# Side-chain substitutions in a nanobody against a Kazal-like domain

The site on this Kazal-like domain-containing protein from Bacteroidota poses a problem of mixed chemistry. Nonpolar side chains lie among acidic groups, amides and loop backbone, so a binder must cover the hydrophobic surface without leaving polar groups unpaired. The binder here is a 117-residue nanobody (VHH). All structures and binding outcomes come from computation, not measurement.

Target sequence: MNRFFCCLAATLLISCKTAQTDCIDTAKINPEALCTMQFDPVCGCNKQTYSNACLAENAGVTAYTKGACPE

Starting nanobody: QVQLQESGGGLVQAGGSLRLSCAASGSISSNNLLGWYRQAPGKQRELVAVIIGGDAYYADSVKGRFTISRDNAKNTVYLQMDSLRPEDTAVYYCNARDLMVGGPSYWGQGTQVTVSS

A model of the two together, with the target as the first chain:
Amino acid sequence: MNRFFCCLAATLLISCKTAQTDCIDTAKINPEALCTMQFDPVCGCNKQTYSNACLAENAGVTAYTKGACPE
Amino acid sequence: QVQLQESGGGLVQAGGSLRLSCAASGSISSNNLLGWYRQAPGKQRELVAVIIGGDAYYADSVKGRFTISRDNAKNTVYLQMDSLRPEDTAVYYCNARDLMVGGPSYWGQGTQVTVSS
């Protein structure tokens, strides 16, 4: 089995560069978003604690877990 | 409770530089979302640059030309604008949000930047 089909892998490498998933998506940053002041913290993929998911999402965070980040 | 005041705008020729300042009346600690936005006549306000958790992010149109920074001791956020182009002409607004408290974000009154060709 010839493993030199890396020509398609070179194309996939370009795709992998586009899959460079930045934690912050600047297109999702919305400073006008109205978020409640309810404290239901989440830990963003950038290791910042947000007081709730609304704040994280509208700061452009693309992934988060429930609860504050570990200190 | 944060009040923001922009300064440093003005008229500059294309290729020139300006540095904007945003003075805050309250603490802009490391947990704030701090940013610069701009609005050209007849257009919607758009993101220019933002600091989140100590990291800077930029709109594609300004990458490599603009630099956002903060000086916590002075409660000030800066926007260094180099290689200015006529399409950078806009009112520039400072924005802040406390990520730990929540609630609305805060805006300054804006400072005009005009880049002549």

Residues are numbered sequentially along each chain, not by an antibody scheme. Substitutions are always in the nanobody, and each mutant is built on and compared with the incumbent, the best design so far.

In the starting model, the nanobody's framework meets target T26, P31 and E32, and CDR2 rests on target I24. CDR3 reaches target T49, Y50 and L55 and hydrogen-bonds to the backbone of target P31, A33 and S51.

## N95R

N95R is predicted to be severely damaging. Binder N95, at the base of CDR3, only grazes target P31, and with arginine the complex has no reliable model. A long, charged side chain may be hard to accommodate beside the nonpolar proline ring. The starting design remains the incumbent.

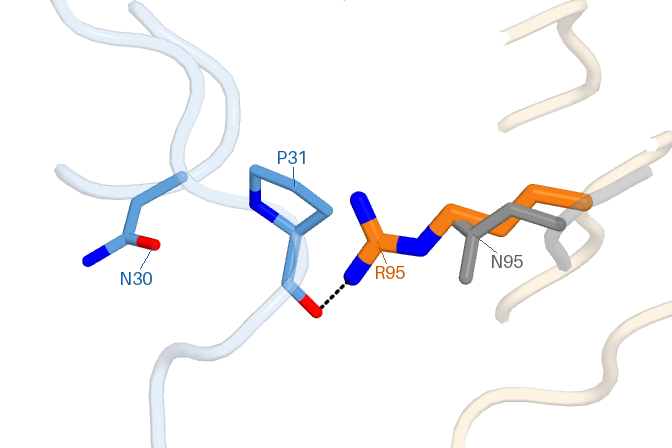
N95R near target N30 and P31, with the old side chain in gray, the new one in orange and target residues in blue. Only one of the repeated predictions is pictured each time, with dashes for its possible hydrogen bonds; the description keeps to bonds found in a majority of the models.

## V50L

V50L is predicted to be tolerated, with essentially no change. In CDR2, the longer leucine turns a marginal contact with target I29 into packing, and binder I52 and L99 gain contact with target Q48. Leucine suits a hydrophobic neighbor, but the added contacts bring no evident benefit, and valine stays.

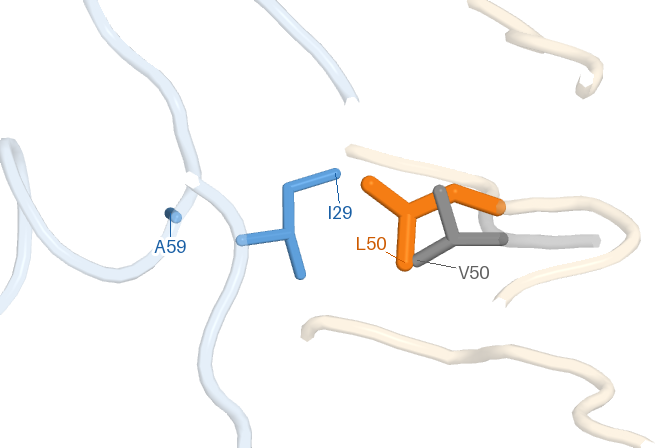
V50L with target I29 and A59.

## V50E/S105L

The V50E/S105L mutant is computed to be highly unfavorable. It yields no dependable binding geometry. Glutamate puts a charge where valine approaches target I29, while leucine removes the CDR3 hydroxyl that hydrogen-bonds to the backbone of target P31. Either could be responsible, and neither is kept.

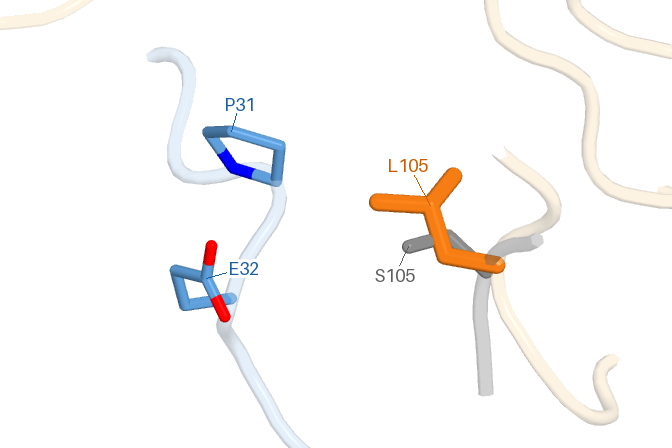
S105L with target P31 and E32.

## G102L

G102L is computed to be unfavorable. The CDR3 glycine lies at the edge of contact with target M37, S51 and L55. Leucine packs against target M37, F39 and S51, and the backbone of binder L99 gains a further hydrogen bond to S51. These gains do not explain the result; the loop may need the compactness or backbone freedom of glycine, which is retained.

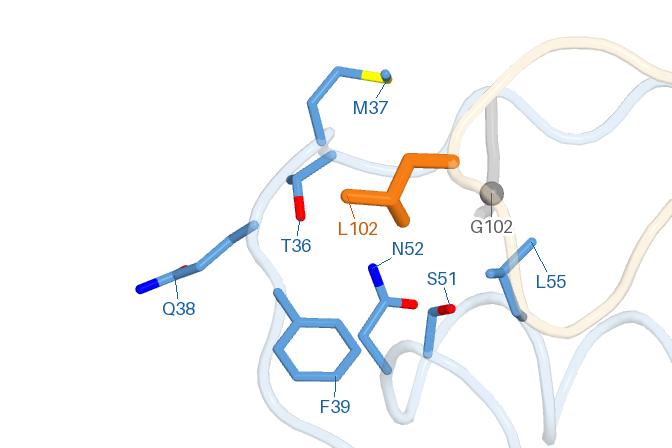
G102L with target M37, F39, S51 and L55.

## Y57T

Y57T is predicted to be advantageous. Threonine preserves the packing of this CDR2 position on target I24, while binder V50 now packs on target I29 and binder I52 on target Q48. The aromatic ring appears unnecessary, and removing it may let CDR2 settle closer to the target. This mutant becomes the incumbent.

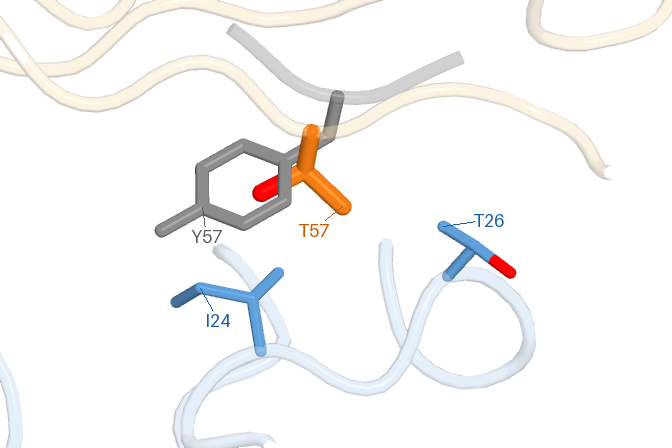
Y57T with target I24 and T26.

## G102H

For G102H, the predicted effect is severely damaging. Where glycine skirts target M37, S51 and L55, histidine leaves the complex without a credible pose. Both a branched aliphatic group and a polar ring have now done worse here, consistent with a need for glycine itself. The incumbent is unchanged.

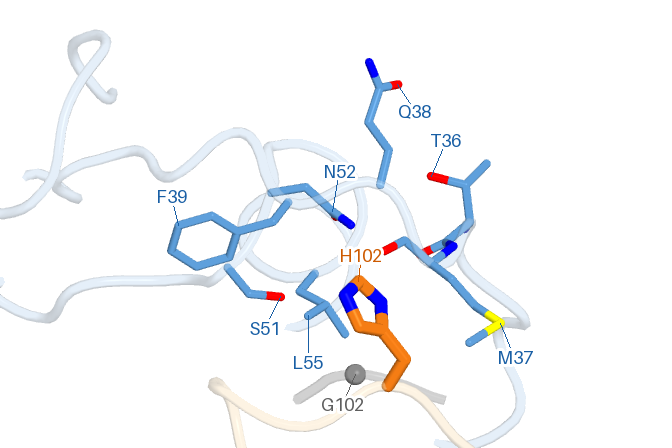
G102H with target M37, F39, S51 and L55.

## G103D

G103D is computed to be strongly unfavorable. This CDR3 glycine brushes target C35, T36 and M37. Aspartate keeps only the faint contact with M37, although binder S105 adds packing on target P31. The carboxylate finds no partner on the target, so desolvation or restriction of the loop may account for the penalty. Glycine stays.

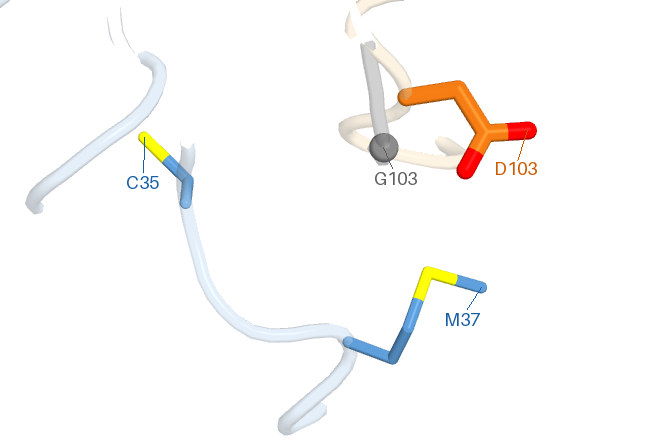
G103D with target C35 and M37.

## T57V/V101W

Together, T57V and V101W are predicted to be damaging. Valine packs on target I24 as threonine does, and the CDR3 tryptophan, despite its size, remains as peripheral to target M37 and S51 as the valine it replaces. The backbone of binder M100 gains a hydrogen bond to S51. The contacts offer no clear cause, and both substitutions are dropped.

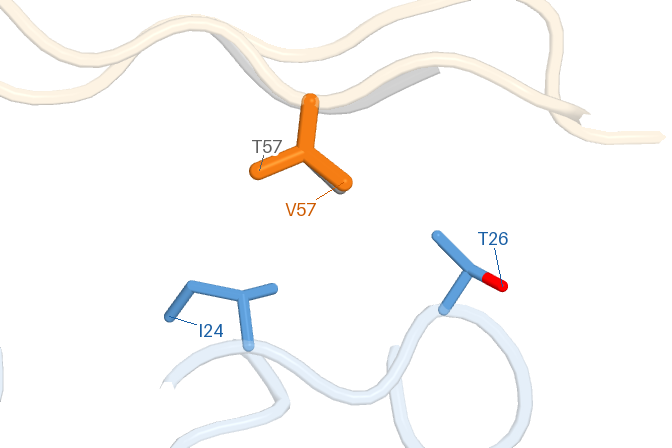
T57V with target I24 and T26.

## T57K/L99F

The T57K/L99F mutant is computed to be favorable. Lysine packs along target I24 and T26 and forms a salt bridge with target D22, using both its aliphatic stem and its charged tip. In CDR3, leucine contacts target Q48 and Y50 and hydrogen-bonds through its backbone to target S51. Phenylalanine gives up Q48 and those bonds, keeps Y50, and reaches target N30, N58 and A59.

The surroundings shift as well. Binder L47 gains target I29, binder R97 exchanges packing on target L55 for a hydrogen bond to the target P31 backbone, binder M100 moves from target T49 to Q48, and binder I52 loses Q48. This comparison cannot divide the credit between the substitutions. Both enter the new incumbent.

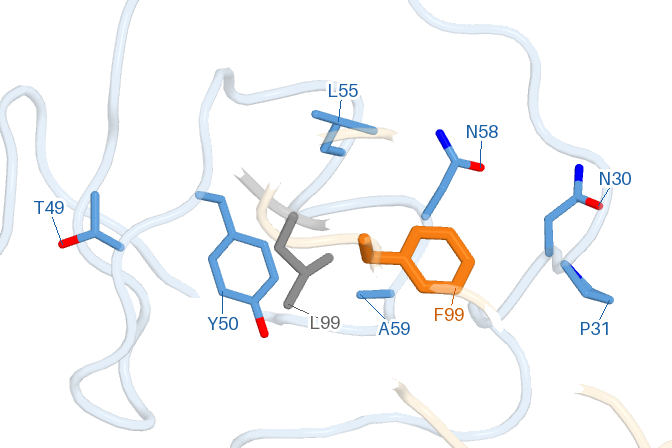
L99F with target N30, Y50, L55, N58 and A59.

## F99L

F99L, a reversion that leaves K57 in place, is computed to be unfavorable. Leucine keeps target Y50 and recovers the backbone bonds to target S51, but loses target N30, N58 and A59. The shifts at binder L47, I52, R97 and M100 also reverse. Phenylalanine therefore contributes in its own right, probably because its broad ring spans the space between the target's loop, strand and helix. It is retained.

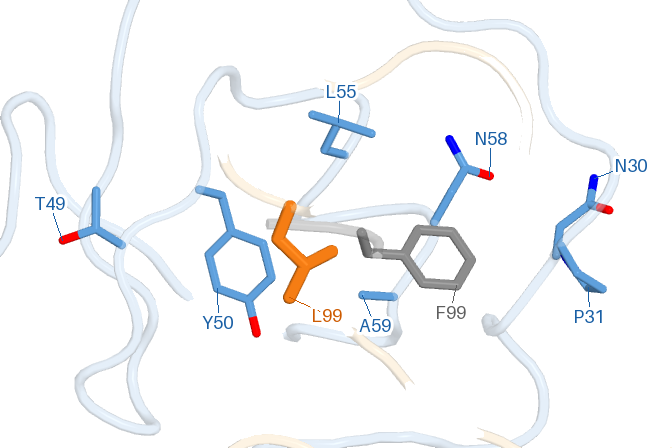
F99L with target N30, Y50, N58 and A59.

## L33M

L33M is predicted to be damaging. In CDR1, the incumbent's leucine packs on target I29. Methionine contacts both I29 and target A59, and binder F99 gains a backbone bond to target S51. However, binder L47 and V50 lose I29, and binder R97 loses its bond to target P31. The longer side chain may disturb the shared packing around I29, and leucine stays.

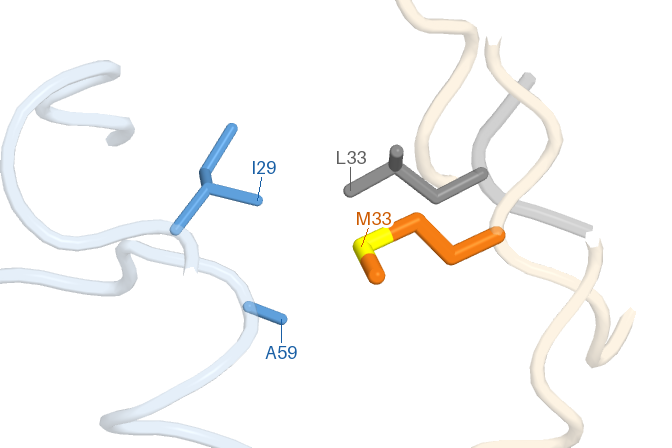
L33M with target I29 and A59.

## Y58V/F99L

The Y58V/F99L combination is predicted to be severely damaging. Binder Y58 in CDR2 lightly touches target T26, whereas valine makes no persistent contact. Leucine again forfeits target N30, N58 and A59, with much the same rearrangement as before, and a new hydrogen bond from binder N31 to target Q48 does not compensate.

The loss exceeds that of F99L alone, suggesting that binder Y58 matters in this background, perhaps by supporting CDR2. Neither substitution is kept.

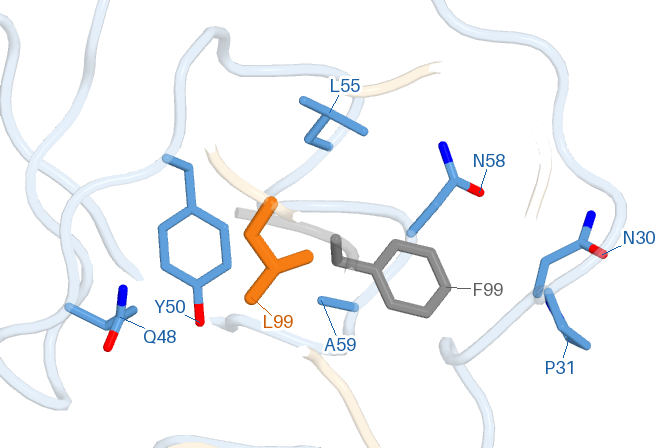
F99L with target N30, Q48, Y50, N58 and A59.

## S105D

S105D is computed to be highly unfavorable. Serine hydrogen-bonds to the backbone of target P31, and with aspartate no trustworthy pose emerges. Proline's backbone offers only an acceptor, its carbonyl, to which a charged carboxylate cannot donate. Nearby target E32 may add repulsion. Serine is retained.

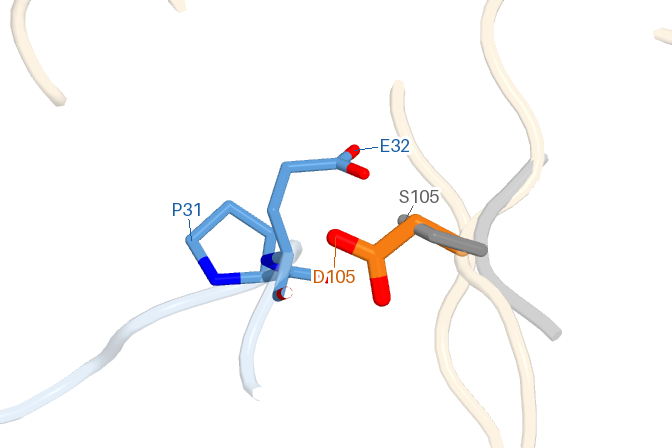
S105D laid onto the earlier design's pose, with target P31 and E32.

## F99Y/S105E

With F99Y/S105E, the prediction is again severely damaging. The mutant cannot be placed on the target with confidence. Tyrosine adds a hydroxyl to the ring lying against target N30, Y50, N58 and A59, and glutamate removes the donor to target P31. The result for S105D makes glutamate a plausible cause, though its effect is not isolated. The incumbent stands.

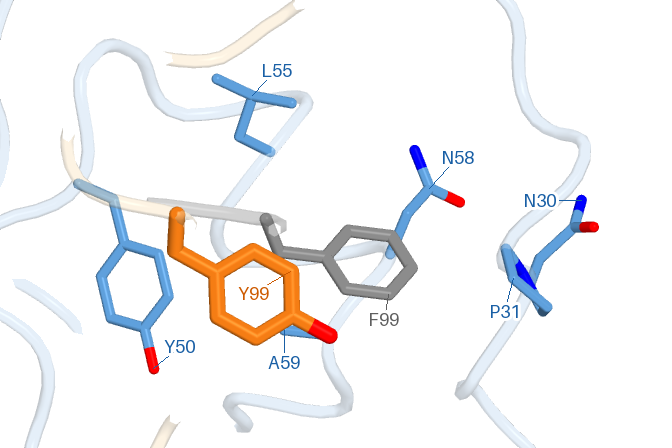
F99Y with target N30, Y50, N58 and A59.

## R97E/F99Y

R97E/F99Y is computed to be strongly unfavorable. No convincing complex is obtained. Binder R97 in CDR3 hydrogen-bonds to the backbone of target P31 and A33, and glutamate replaces this long donor with a shorter acceptor of opposite charge. That could explain the loss, but tyrosine may also contribute. Both are discarded.

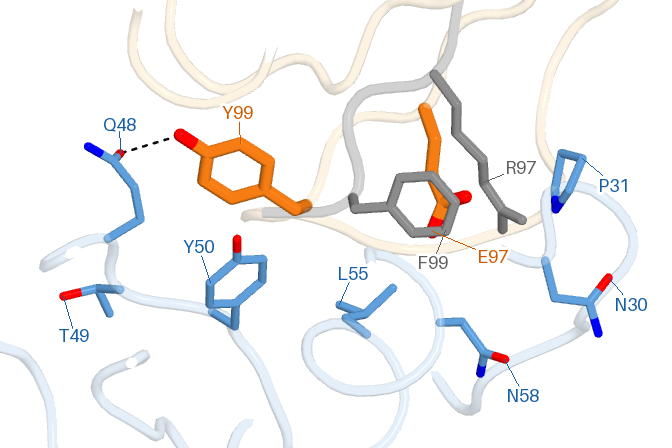
R97E/F99Y with target N30, P31, Y50, L55 and N58.

## I52L

I52L is predicted to be advantageous. The CDR2 isoleucine has no lasting target contact in the incumbent, and leucine only just reaches target N46 and Y50. Such light contacts hardly explain the gain, although moving the branch point away from the backbone may improve the fit of the loop. This mutant becomes the incumbent.

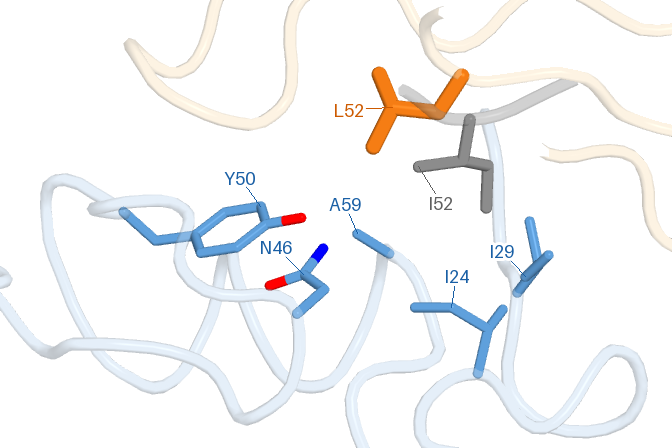
I52L with target I24, I29, N46 and Y50.

## F99Y/M100G

F99Y/M100G is computed to be unfavorable. Tyrosine keeps target Y50, N58 and A59 but loses target N30. Glycine preserves the backbone hydrogen bonds that binder M100 now makes with target S51, but gives up its packing on target Q48 and Y50. Binder K57 adds packing on target D22.

The pose survives, so tyrosine does not necessarily abolish it, which points toward the glutamates in the earlier F99Y mutants. The present loss could arise at either position, and the incumbent is kept.

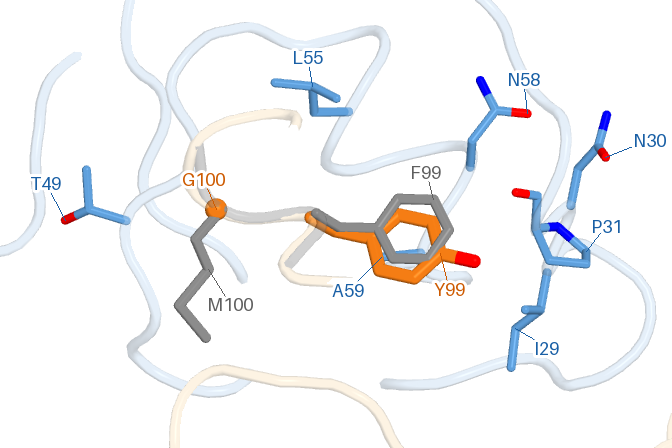
F99Y/M100G with target N30, T49, L55, N58 and A59.

## The resulting design

The best design overall is I52L/Y57K/L99F relative to the start. Its predicted binding is far more favorable than that of the starting nanobody, and its interface is modelled with confidence.

Its sequence: QVQLQESGGGLVQAGGSLRLSCAASGSISSNNLLGWYRQAPGKQRELVAVILGGDAKYADSVKGRFTISRDNAKNTVYLQMDSLRPEDTAVYYCNARDFMVGGPSYWGQGTQVTVSS

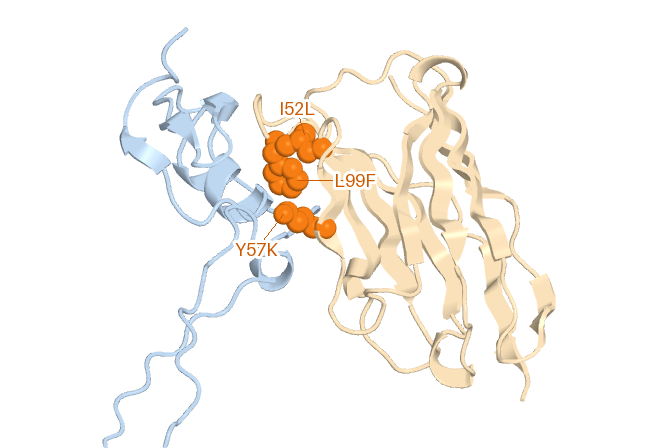
The whole complex, with the target in pale blue, the nanobody in pale orange and side chains that differ from the start as orange spheres.

## What the target wants from a binder

The predictions favor phenylalanine at binder position 99, against target N30, Y50, N58 and A59. Beside it, binder M100 packs on target Q48 and Y50 while its backbone pairs with target S51. Aliphatic side chains at binder L33, L47 and V50 share target I29, and the framework aromatics Y37 and W107 cover target P31, with W107 also hydrogen-bonding to target E32.

The target backbone at P31 and A33 appears to need hydrogen-bond donors, supplied by binder R97 and S105. In CDR2, the favored design has leucine at position 52 and lysine at 57, which lies along target I24 and T26 and pairs with target D22. The separate contribution of that lysine is not established.

The predictions argue against acidic side chains at binder positions 103 and 105 and, on evidence from double mutants only, at 50 and 97. They also disfavor arginine at 95, methionine at 33, and replacing the CDR3 glycines at 102 and 103. Added bulk or contact does not by itself improve predicted binding; it appears to help only where loop shape and neighboring packing can accommodate it.